Target, a GrpB family protein: MSEEILTLVPDAEVARHRADAAFETIAAHLRAVLPVTCEIHHVGATSVPGCLGKGDLDINVRAPRADYAGAEATLAALYPRNDDNASLEDMASFEDGTCDPPLGVQLTIAGGKWDVFTAFRDALCADDVLVGEYNAIKRRFDGKDMEAYRAAKADFADYVLARAGR

Starting binder, a 71-residue minibinder: MTKEEKLKKLEELAEELDFTDSQREHYDYMVSLVENGEAADYYFDVMIDAFEKVGEGDPDAFERLLVLFNL

Co-folded model of the target and the binder:
């Protein structure tokens, strides 16, 4: 079985600008079909200036509880589900690897217990020391096993979110 | 701790938890990645920490770990 490897893009700023442009296009399409109460956010590494990453576009759709089921149905009609999160309530994951950059979409309840994607982004955007620490982790795992990287990232993210009161 | 000692500790912690079928399936998959050499045994360290938090009154700690993998 092939092991997945973390591969950082050579120019994070070019990747960020490409993801920003793709976000504007995709967000406009999502705005037209999602309940008006849903928020559509660029999240993940390409939403944070100076943050290293794989160059993916990550979107968090934050839905009020009342509109979550409708938002989920809409996103499921647009994108394949990512089954890695099948055990979770109040969160749904979607992906489209055919997009350029590759697209990930995370649907969460606004104010719910998994409403952490924008909080993590905002913490990194507000504190370049944290971005430096995050980048150090990414550099350590560049060219290494993705699951080991995900574990280190999860530990770091838990620390960041705890500091932010989350 | 060795990989084998970490796995034994995980098994003891997991025995005390009331997993849903889906949680059990996810746990088994995560363990298999380390046992097969596809993931580093540091993965067991984060799982142990999460399960200890569940035992200490944080019932969402395992699911939070899964969410954090998606950040």
């Amino acid at each position: 079985m092939s092991e997945e490897i973390l591969t950082l893009v050579p120019d994070a700023e070019v990747a960020r600008h490409r993801a920003d442009a793709a976000f504007e296009t995709i967000a406009a399409h999502l705005r037209a079909v999602l309940p008006v109460t849903c928020e559509i956010h660029h999240v993940g590494a390409t939403s944070v200036p100076g943050c290293l990453g794989k160059g993916d576009l990550d979107i968090n759709v934050r839905a009020p509880r009342a509109d979550y089921a409708g938002a989920e149905a809409t996103l499921a009609a647009l994108y394949p589900r990512n089954d890695d999160n099948a055990s979770l309530e109040d969160m749904a994951s979607f992906e489209d690897g055919t997009c350029d950059p590759p697209l990930g979409v995370q649907l969460t309840i606004a104010g719910g217990k998994w409403d952490v994607f924008t909080a993590f982004r905002d913490a990194l955007c507000a504190d370049d020391v944290l971005v430096g620490e995050y980048n150090a982790i990414k550099r350590r795992f560049d060219g290494k096993d993705m699951e080991a990287y995900r574990a280190a990232k999860a530990d770091f993210a838990d620390y960041v979110l705890a500091r932010a009161g989350r | 701790m060795t990989k084998e000692e970490k796995l034994k500790k995980l098994e003891e912690l997991a025995e005390e938890l009331d997993f849903t079928d889906s949680q059990r399936e996810h746990y088994d998959y995560m363990v298999s990645l380390v046992e097969n050499g596809e993931a580093a045994d540091y993965y067991f360290d984060v799982m142990i920490d999460a399960f200890e938090k569940v035992g200490e009154g944080d019932p969402d700690a395992f699911e939070r770990l899964l969410v954090l993998f998606n950040l």

All structures here were computed rather than measured, so every effect on binding is a prediction.

## Step 1: K53M/D60E

K53M/D60E underperformed the starting binder in silico. The pair removed a positive charge from binder helix 3 and lengthened an acidic side chain in helix 4. Neither design could be placed reliably on the target, so contacts offered no explanation. The starting binder remained the template, the best design so far and the basis for the next change.

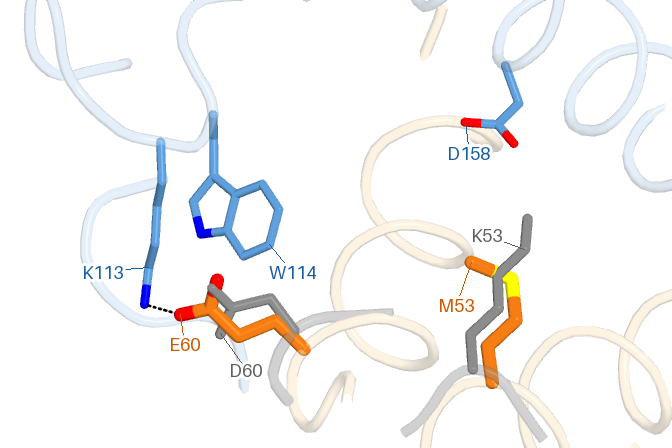
Binder changes K53M/D60E with target K113, W114 and D158, showing old side chains in gray, new ones in orange and target residues in blue. Only one of the repeated predictions is pictured each time, with dashes for its possible hydrogen bonds; the text follows the consensus of the predictions, so the two can differ.

## Step 2: A39R/L68V

The predicted effect of A39R/L68V was negative. A long, charged side chain entered a binder loop, and a helix 4 leucine became the shorter, β-branched valine. The binding mode was still uncertain, leaving no contacts to interpret, and the pair was dropped.

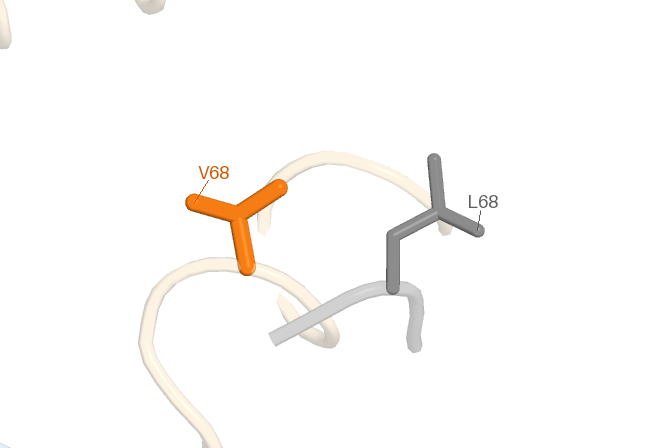
Binder change L68V, with the old binder overlaid on the new pose and no target residue near enough to draw.

## Step 3: Y42L/F69K

Y42L/F69K outperformed the template in silico by a wide margin. With these two aromatic residues replaced, the binder adopted a well-defined pose for the first time. L42, in helix 3, packed against target A152. K69, in helix 4, formed a salt bridge with target E147, lay against R150 and made a backbone hydrogen bond to K153. The rings may have hindered a close approach to this helical face of the target, though the two contributions could not be separated. Both changes were carried forward.

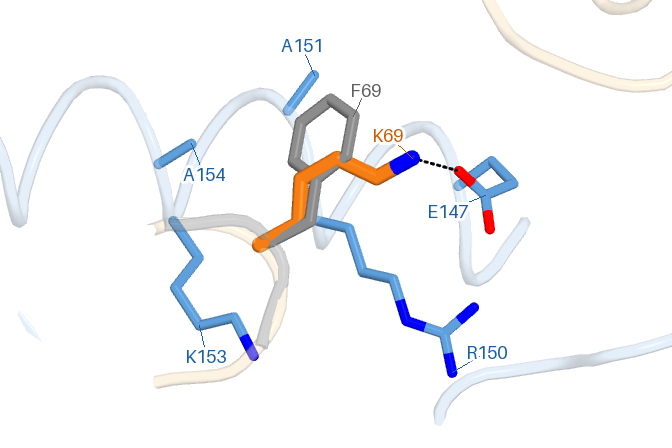
Binder change F69K with target E147, R150, A151, K153 and A154.

## Step 4: L33N/K69G

L33N/K69G had a large positive predicted effect and became the new template. In helix 2, L33 had only grazed target E147, and N33 made no lasting contact. G69 gave up the lysine's contacts with target E147 and R150 but kept the hydrogen bond to K153, which needs no binder side chain.

Elsewhere, binder E25, A39 and L65 gained packing on target M1, F141 and A154, respectively, while binder R64, L66 and N70 lost contacts with target R166, L88 and M91. This shift suggested that the binder had settled differently, although neither change alone could be credited.

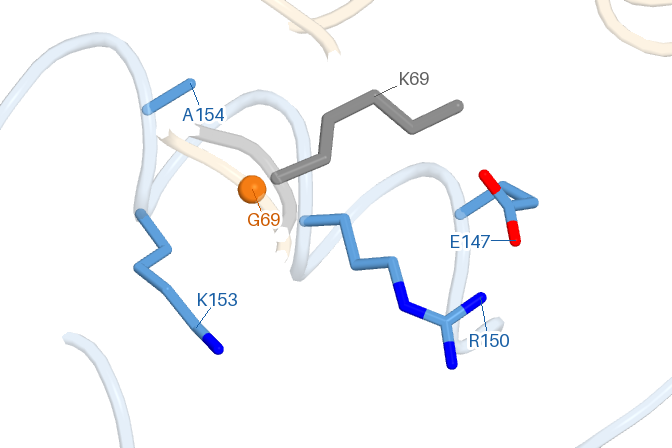
Binder change K69G with target E147, R150, K153 and A154.

## Step 5: V46S/L65Y

With V46S/L65Y, the design underperformed badly in silico and was discarded. V46, in helix 3, had packed on target A151 and D155, whereas serine offered only a hydrogen bond to D155. In helix 4, Y65 kept the leucine's contact with target A154 and also reached A151. Binder Y29 lost its packing on target D145, and N70 its hydrogen bond to N85. A polar group and a bulky ring may have been poor partners for this alanine-rich surface.

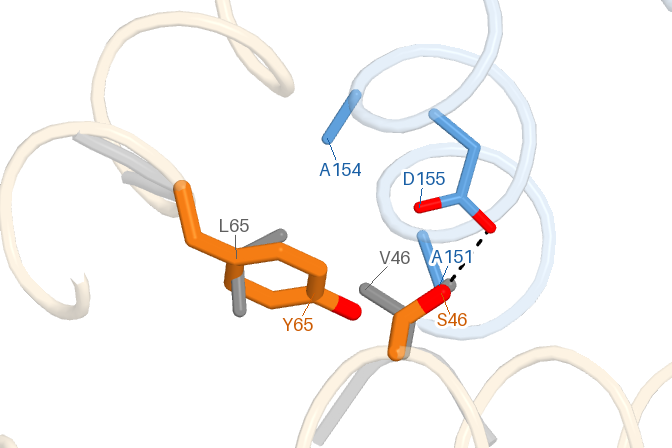
Binder changes V46S/L65Y with target A151, A154 and D155.

## Step 6: V46M/L68M

The predicted effect of V46M/L68M was strongly negative, and the template was kept. M46 added target A154 to the valine's partners. In helix 4, M68 retained target A154 and A157 but exchanged D158 for L161. Meanwhile, binder E25 and H26 lost contacts with target M1, and Y29 stopped packing on D145. The longer side chains may have nudged the binder enough to loosen these outlying contacts.

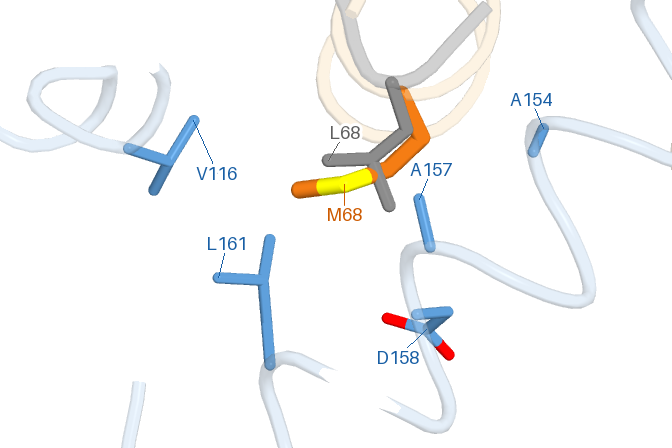
Binder change L68M with target V116, A154, A157, D158 and L161.

## Step 7: F19M

F19M fell far short of the template in silico and was not retained. This loop position had no persistent target contact with either side chain. Binder R64 regained a hydrogen bond to the backbone of target R166, but E25 and Y29 lost packing on target M1 and D145. The effect was presumably indirect, perhaps because the phenylalanine helped hold the binder's own helices in place.

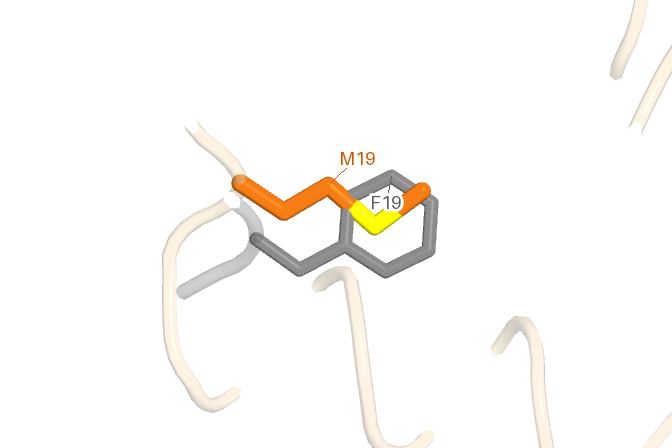
Binder change F19M, with no target residue within drawing range.

## Step 8: L68I/L71F

For L68I/L71F, the predicted effect was large and negative, and the pair was rejected. Binder L68 had rested on target A154, A157 and D158, and the terminal L71 on the hydrophobic group of V116, F117 and F120. The variant had no reliable pose. Both replacements were still nonpolar, which suggested that shape mattered at one or both sites.

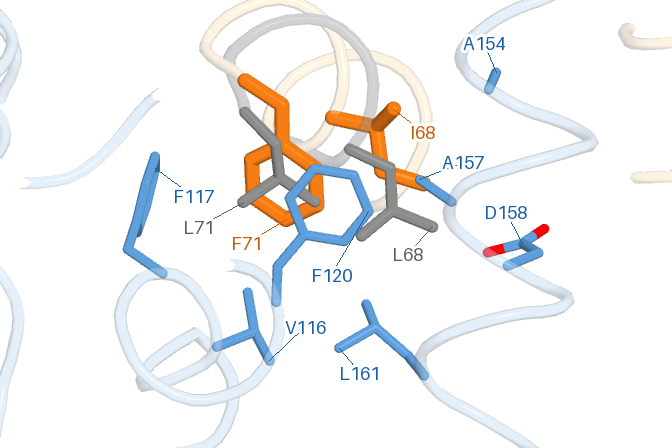
Binder changes L68I/L71F with target V116, F117, F120, A154, A157, D158 and L161.

## Step 9: E25L/D60V

E25L/D60V underperformed heavily in silico, leaving the template unchanged. E25, in helix 2, had packed on target M1 and hydrogen-bonded to its backbone. D60, in helix 4, had packed on target K113 and W114 and formed a salt bridge with K113. Nonpolar side chains could supply neither polar interaction, which may explain why the binder's placement became uncertain.

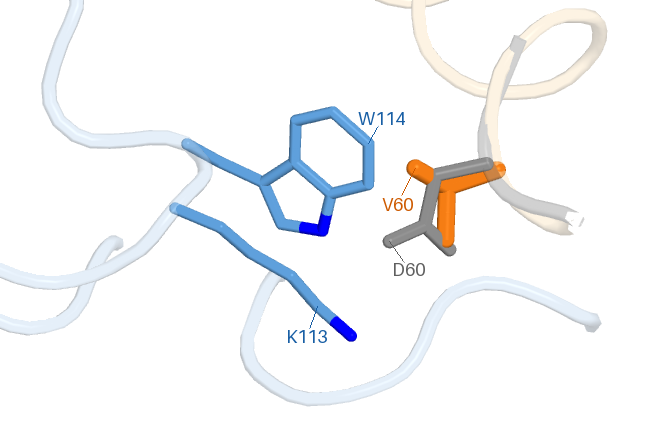
Binder change D60V with target K113 and W114.

## Step 10: A40D

A40D outperformed the template in silico and replaced it. The loop alanine had made no stable target contact, whereas D40 formed a salt bridge with target R140 and packed on F141. Binder L42 also gained packing on R140. In exchange, binder A39, D60 and V67 lost packing on target F141, W114 and F117, respectively. Pairing a carboxylate with the arginine was the likely source of the gain.

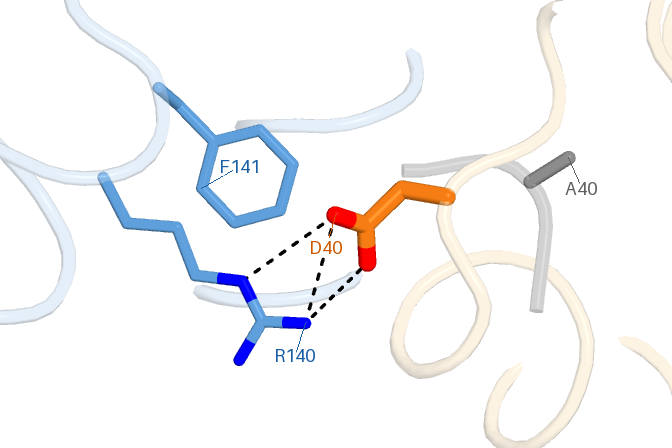
Binder change A40D with target R140 and F141.

## Step 11: T20D/V46L

The predicted effect was negative for T20D/V46L, which was set aside. Loop residue T20 had lacked a steady contact, and D20 only brushed target S87. L46 met the same target residues as valine, A151 and D155. However, binder D40 moved from target R140 and F141 to A148, losing its salt bridge, and L42 also left R140. Binder D60 and V67 recovered packing on target W114 and F117, apparently without making up the loss.

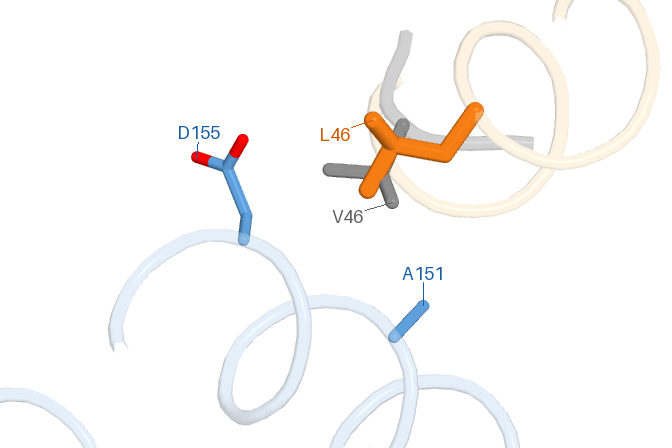
Binder change V46L with target A151 and D155.

## Step 12: R64K/G69K

R64K/G69K underperformed in silico and was not adopted. In helix 4, K64 reproduced the arginine's packing on target W114 and its salt bridge with D158. K69 kept the backbone bond to target K153, restored the salt bridge with E147 and packed on R150 and A151. As before step 4, binder L66 and N70 touched target L88 and M91, while L65 was off A154. A side chain at position 69 may therefore have seated helix 4 less favorably despite its added contacts, although R64K could also have contributed.

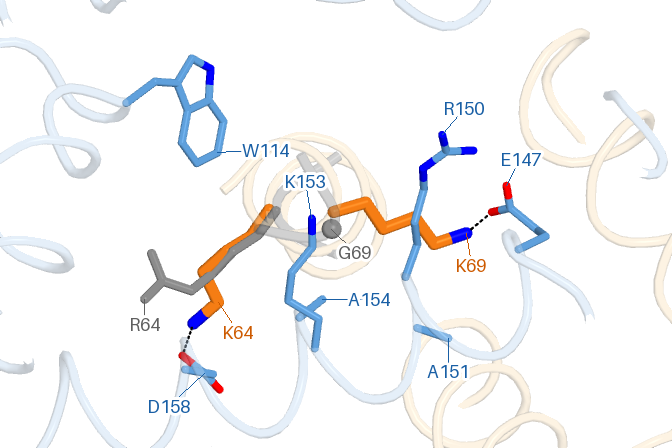
Binder changes R64K/G69K with target W114, E147, R150, A151, K153, A154 and D158.

## Step 13: V46L

On its own, V46L had a negative predicted effect, so valine stayed. Leucine again packed on target A151 and D155, and the wider shifts of step 11 recurred, including the loss of the salt bridge between binder D40 and target R140. T20D was thus not needed to produce them. The larger side chain probably displaced the start of helix 3 and the loop before it.

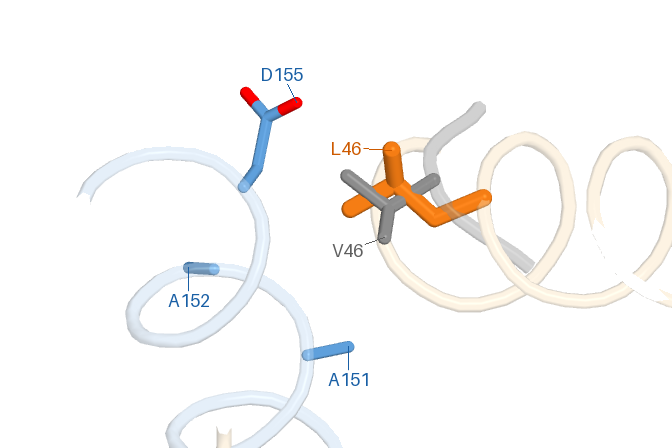
Binder change V46L with target A151, A152 and D155.

## Step 14: A50M

The predicted effect of A50M was positive, and the change joined the template. Neither alanine nor methionine at this helix 3 position held a steady contact with the target. The only new contact was between binder L66 and target L88. Methionine may have improved packing within the binder and so adjusted helix 4, but the contacts did not establish a cause.

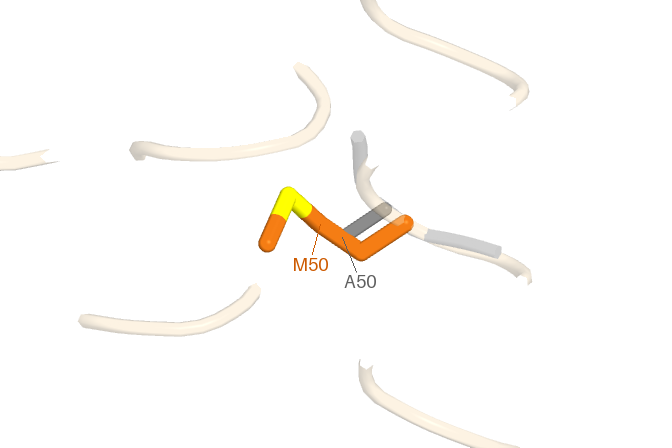
Binder change A50M, with no target residue close enough to show.

## Step 15: Y29H/V46A

Y29H/V46A performed about as well as the template in silico and was not carried forward. In helix 2, H29 preserved the tyrosine's hydrogen bond to target D145 and its packing on D145 and E147, but no longer touched M1. A46 still packed on target A151 and D155. Binder N33 gained a hydrogen bond to target D145, L42 and Y43 gained packing on F141, and L42 left A152. Both smaller residues appeared tolerable, though opposing effects could have canceled.

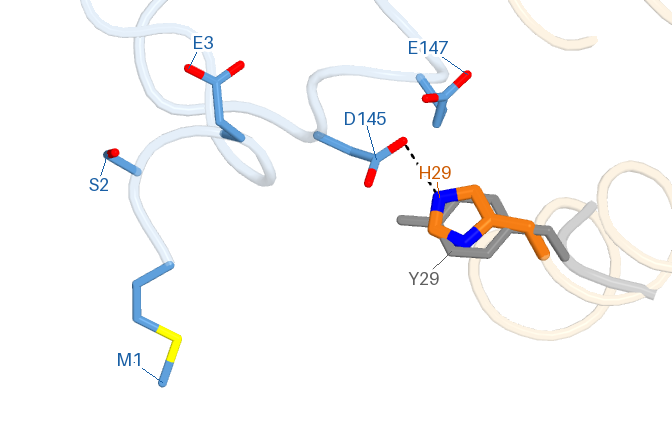
Binder change Y29H with target M1, S2, E3, D145 and E147.

## Step 16: G69L/N70D

G69L/N70D had a sharply negative predicted effect and was discarded. At the end of helix 4, G69 had made the backbone bond to target K153, while N70 had hydrogen-bonded to N85 and packed on F117. The variant could not be positioned with confidence. Branched bulk at position 69, or a charge replacing the amide beside a hydrophobic patch, could each have been responsible.

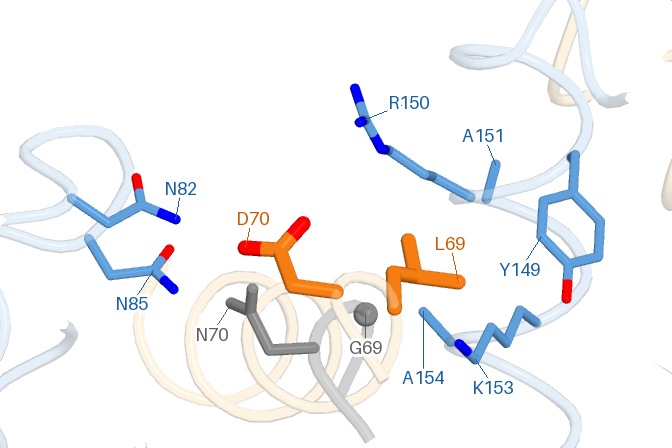
Binder changes G69L/N70D with target N82, N85, Y149, R150, A151, K153 and A154.

## Step 17: L42E

In silico, L42E underperformed by a large margin, and leucine was retained. L42 had packed on target R140 and A152. Glutamate stayed against R140 and formed a salt bridge with it, but lost A152. Binder D40 also lost packing on target F141, while E63 gained a salt bridge with K113. The new ion pairs apparently could not replace the nonpolar packing, and a second carboxylate so near binder D40 may have been unfavorable.

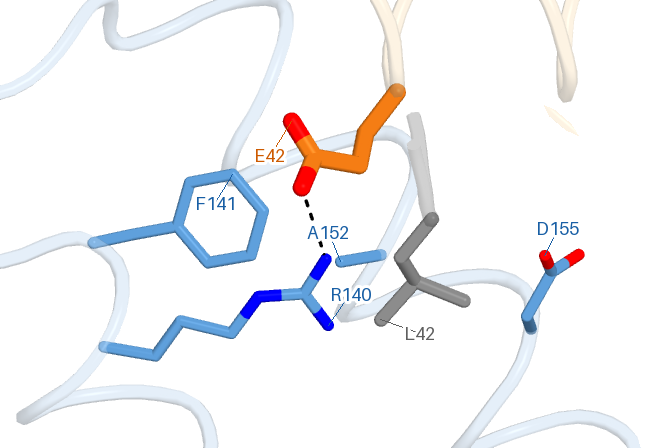
Binder change L42E with target R140, F141, A152 and D155.

## Step 18: D40N/E63R

D40N/E63R was rejected after a strongly negative predicted effect. The neutral N40 still packed on target F141 but lost the salt bridge with R140, and binder L42 also came away from R140. In helix 4, R63 kept the glutamate's packing on target L88 and W114 and added a salt bridge with E89. Binder V67 regained target F117. The result was consistent with step 10 in favoring an acid at position 40, though the charge reversal at 63 may have shared the cost.

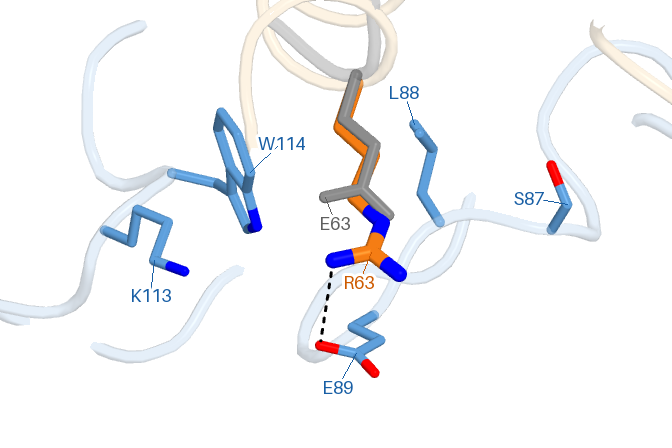
Binder change E63R with target S87, L88, E89, K113 and W114.

## Step 19: L68I

L68I alone underperformed in silico, and the template stood. Isoleucine kept target A154 and A157 but traded D158 for V116. Binder Y29 gained a hydrogen bond to the backbone of target S2 and E63 a salt bridge with K113, while L66 lost L88. Leucine's shape probably suited this helical site better. The pose survived here, hinting that L71F had contributed to its loss in step 8, although the templates differed.

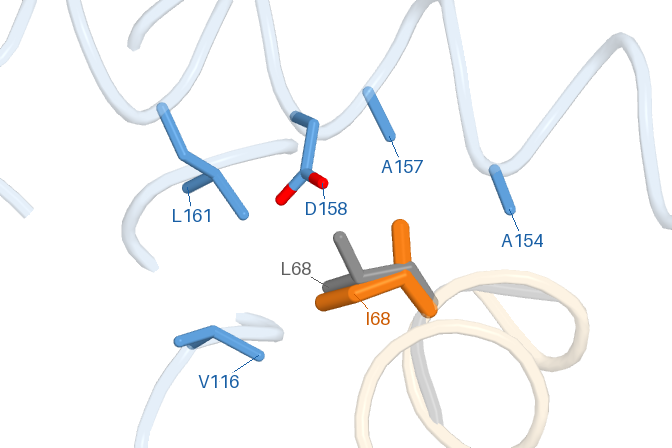
Binder change L68I with target V116, A154, A157, D158 and L161.

## Final design

The best design came from step 14 and carried L33N/A40D/Y42L/A50M/F69G. It far outperformed the starting binder in silico and had a confidently modeled interface.

Final sequence: MTKEEKLKKLEELAEELDFTDSQREHYDYMVSNVENGEADDLYFDVMIDMFEKVGEGDPDAFERLLVLGNL

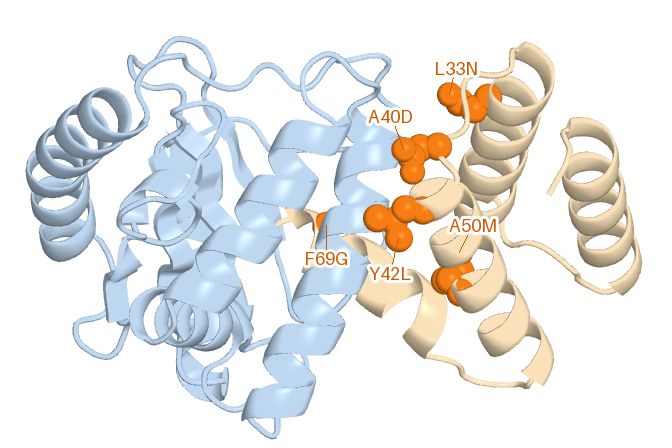
The whole final complex, with the target in pale blue, the binder in pale orange and side chains that differ from the start as orange spheres.

## What the predictions favor

Against the target's alanine-rich helix, the predictions favor nonpolar side chains of closely matched size: leucine at binder position 42 for A152, valine or possibly alanine at 46 for A151, and leucine at 68 for A154 and A157. Binder Y43 and M47 add packing on target A151. The best design has glycine at 69, bonding to target K153 through its backbone. On the neighboring hydrophobic surface, binder L71 covers target V116, F117 and F120, while L66 and V67 meet L88, and V67 also meets M91 and W114.

Around this packing, the models favor an aspartate at binder position 40 opposite target R140. They also retain salt bridges from binder D60 to target K113 and from R64 to D158, with hydrogen bonds from binder E25, Y29 and N70 to target M1, D145 and N85, though none of these was tested alone. Away from the interface, they prefer phenylalanine to methionine at binder position 19 and methionine to alanine at 50.

The predictions argue against an acid at binder position 42, extra bulk at 46 and isoleucine at 68. Less certainly, since the evidence comes from paired changes, they disfavor large side chains at 69, a larger residue at 71 and the removal of the acids at 25 and 60. A new salt bridge was no guarantee of a predicted gain, particularly when it came at the cost of existing packing.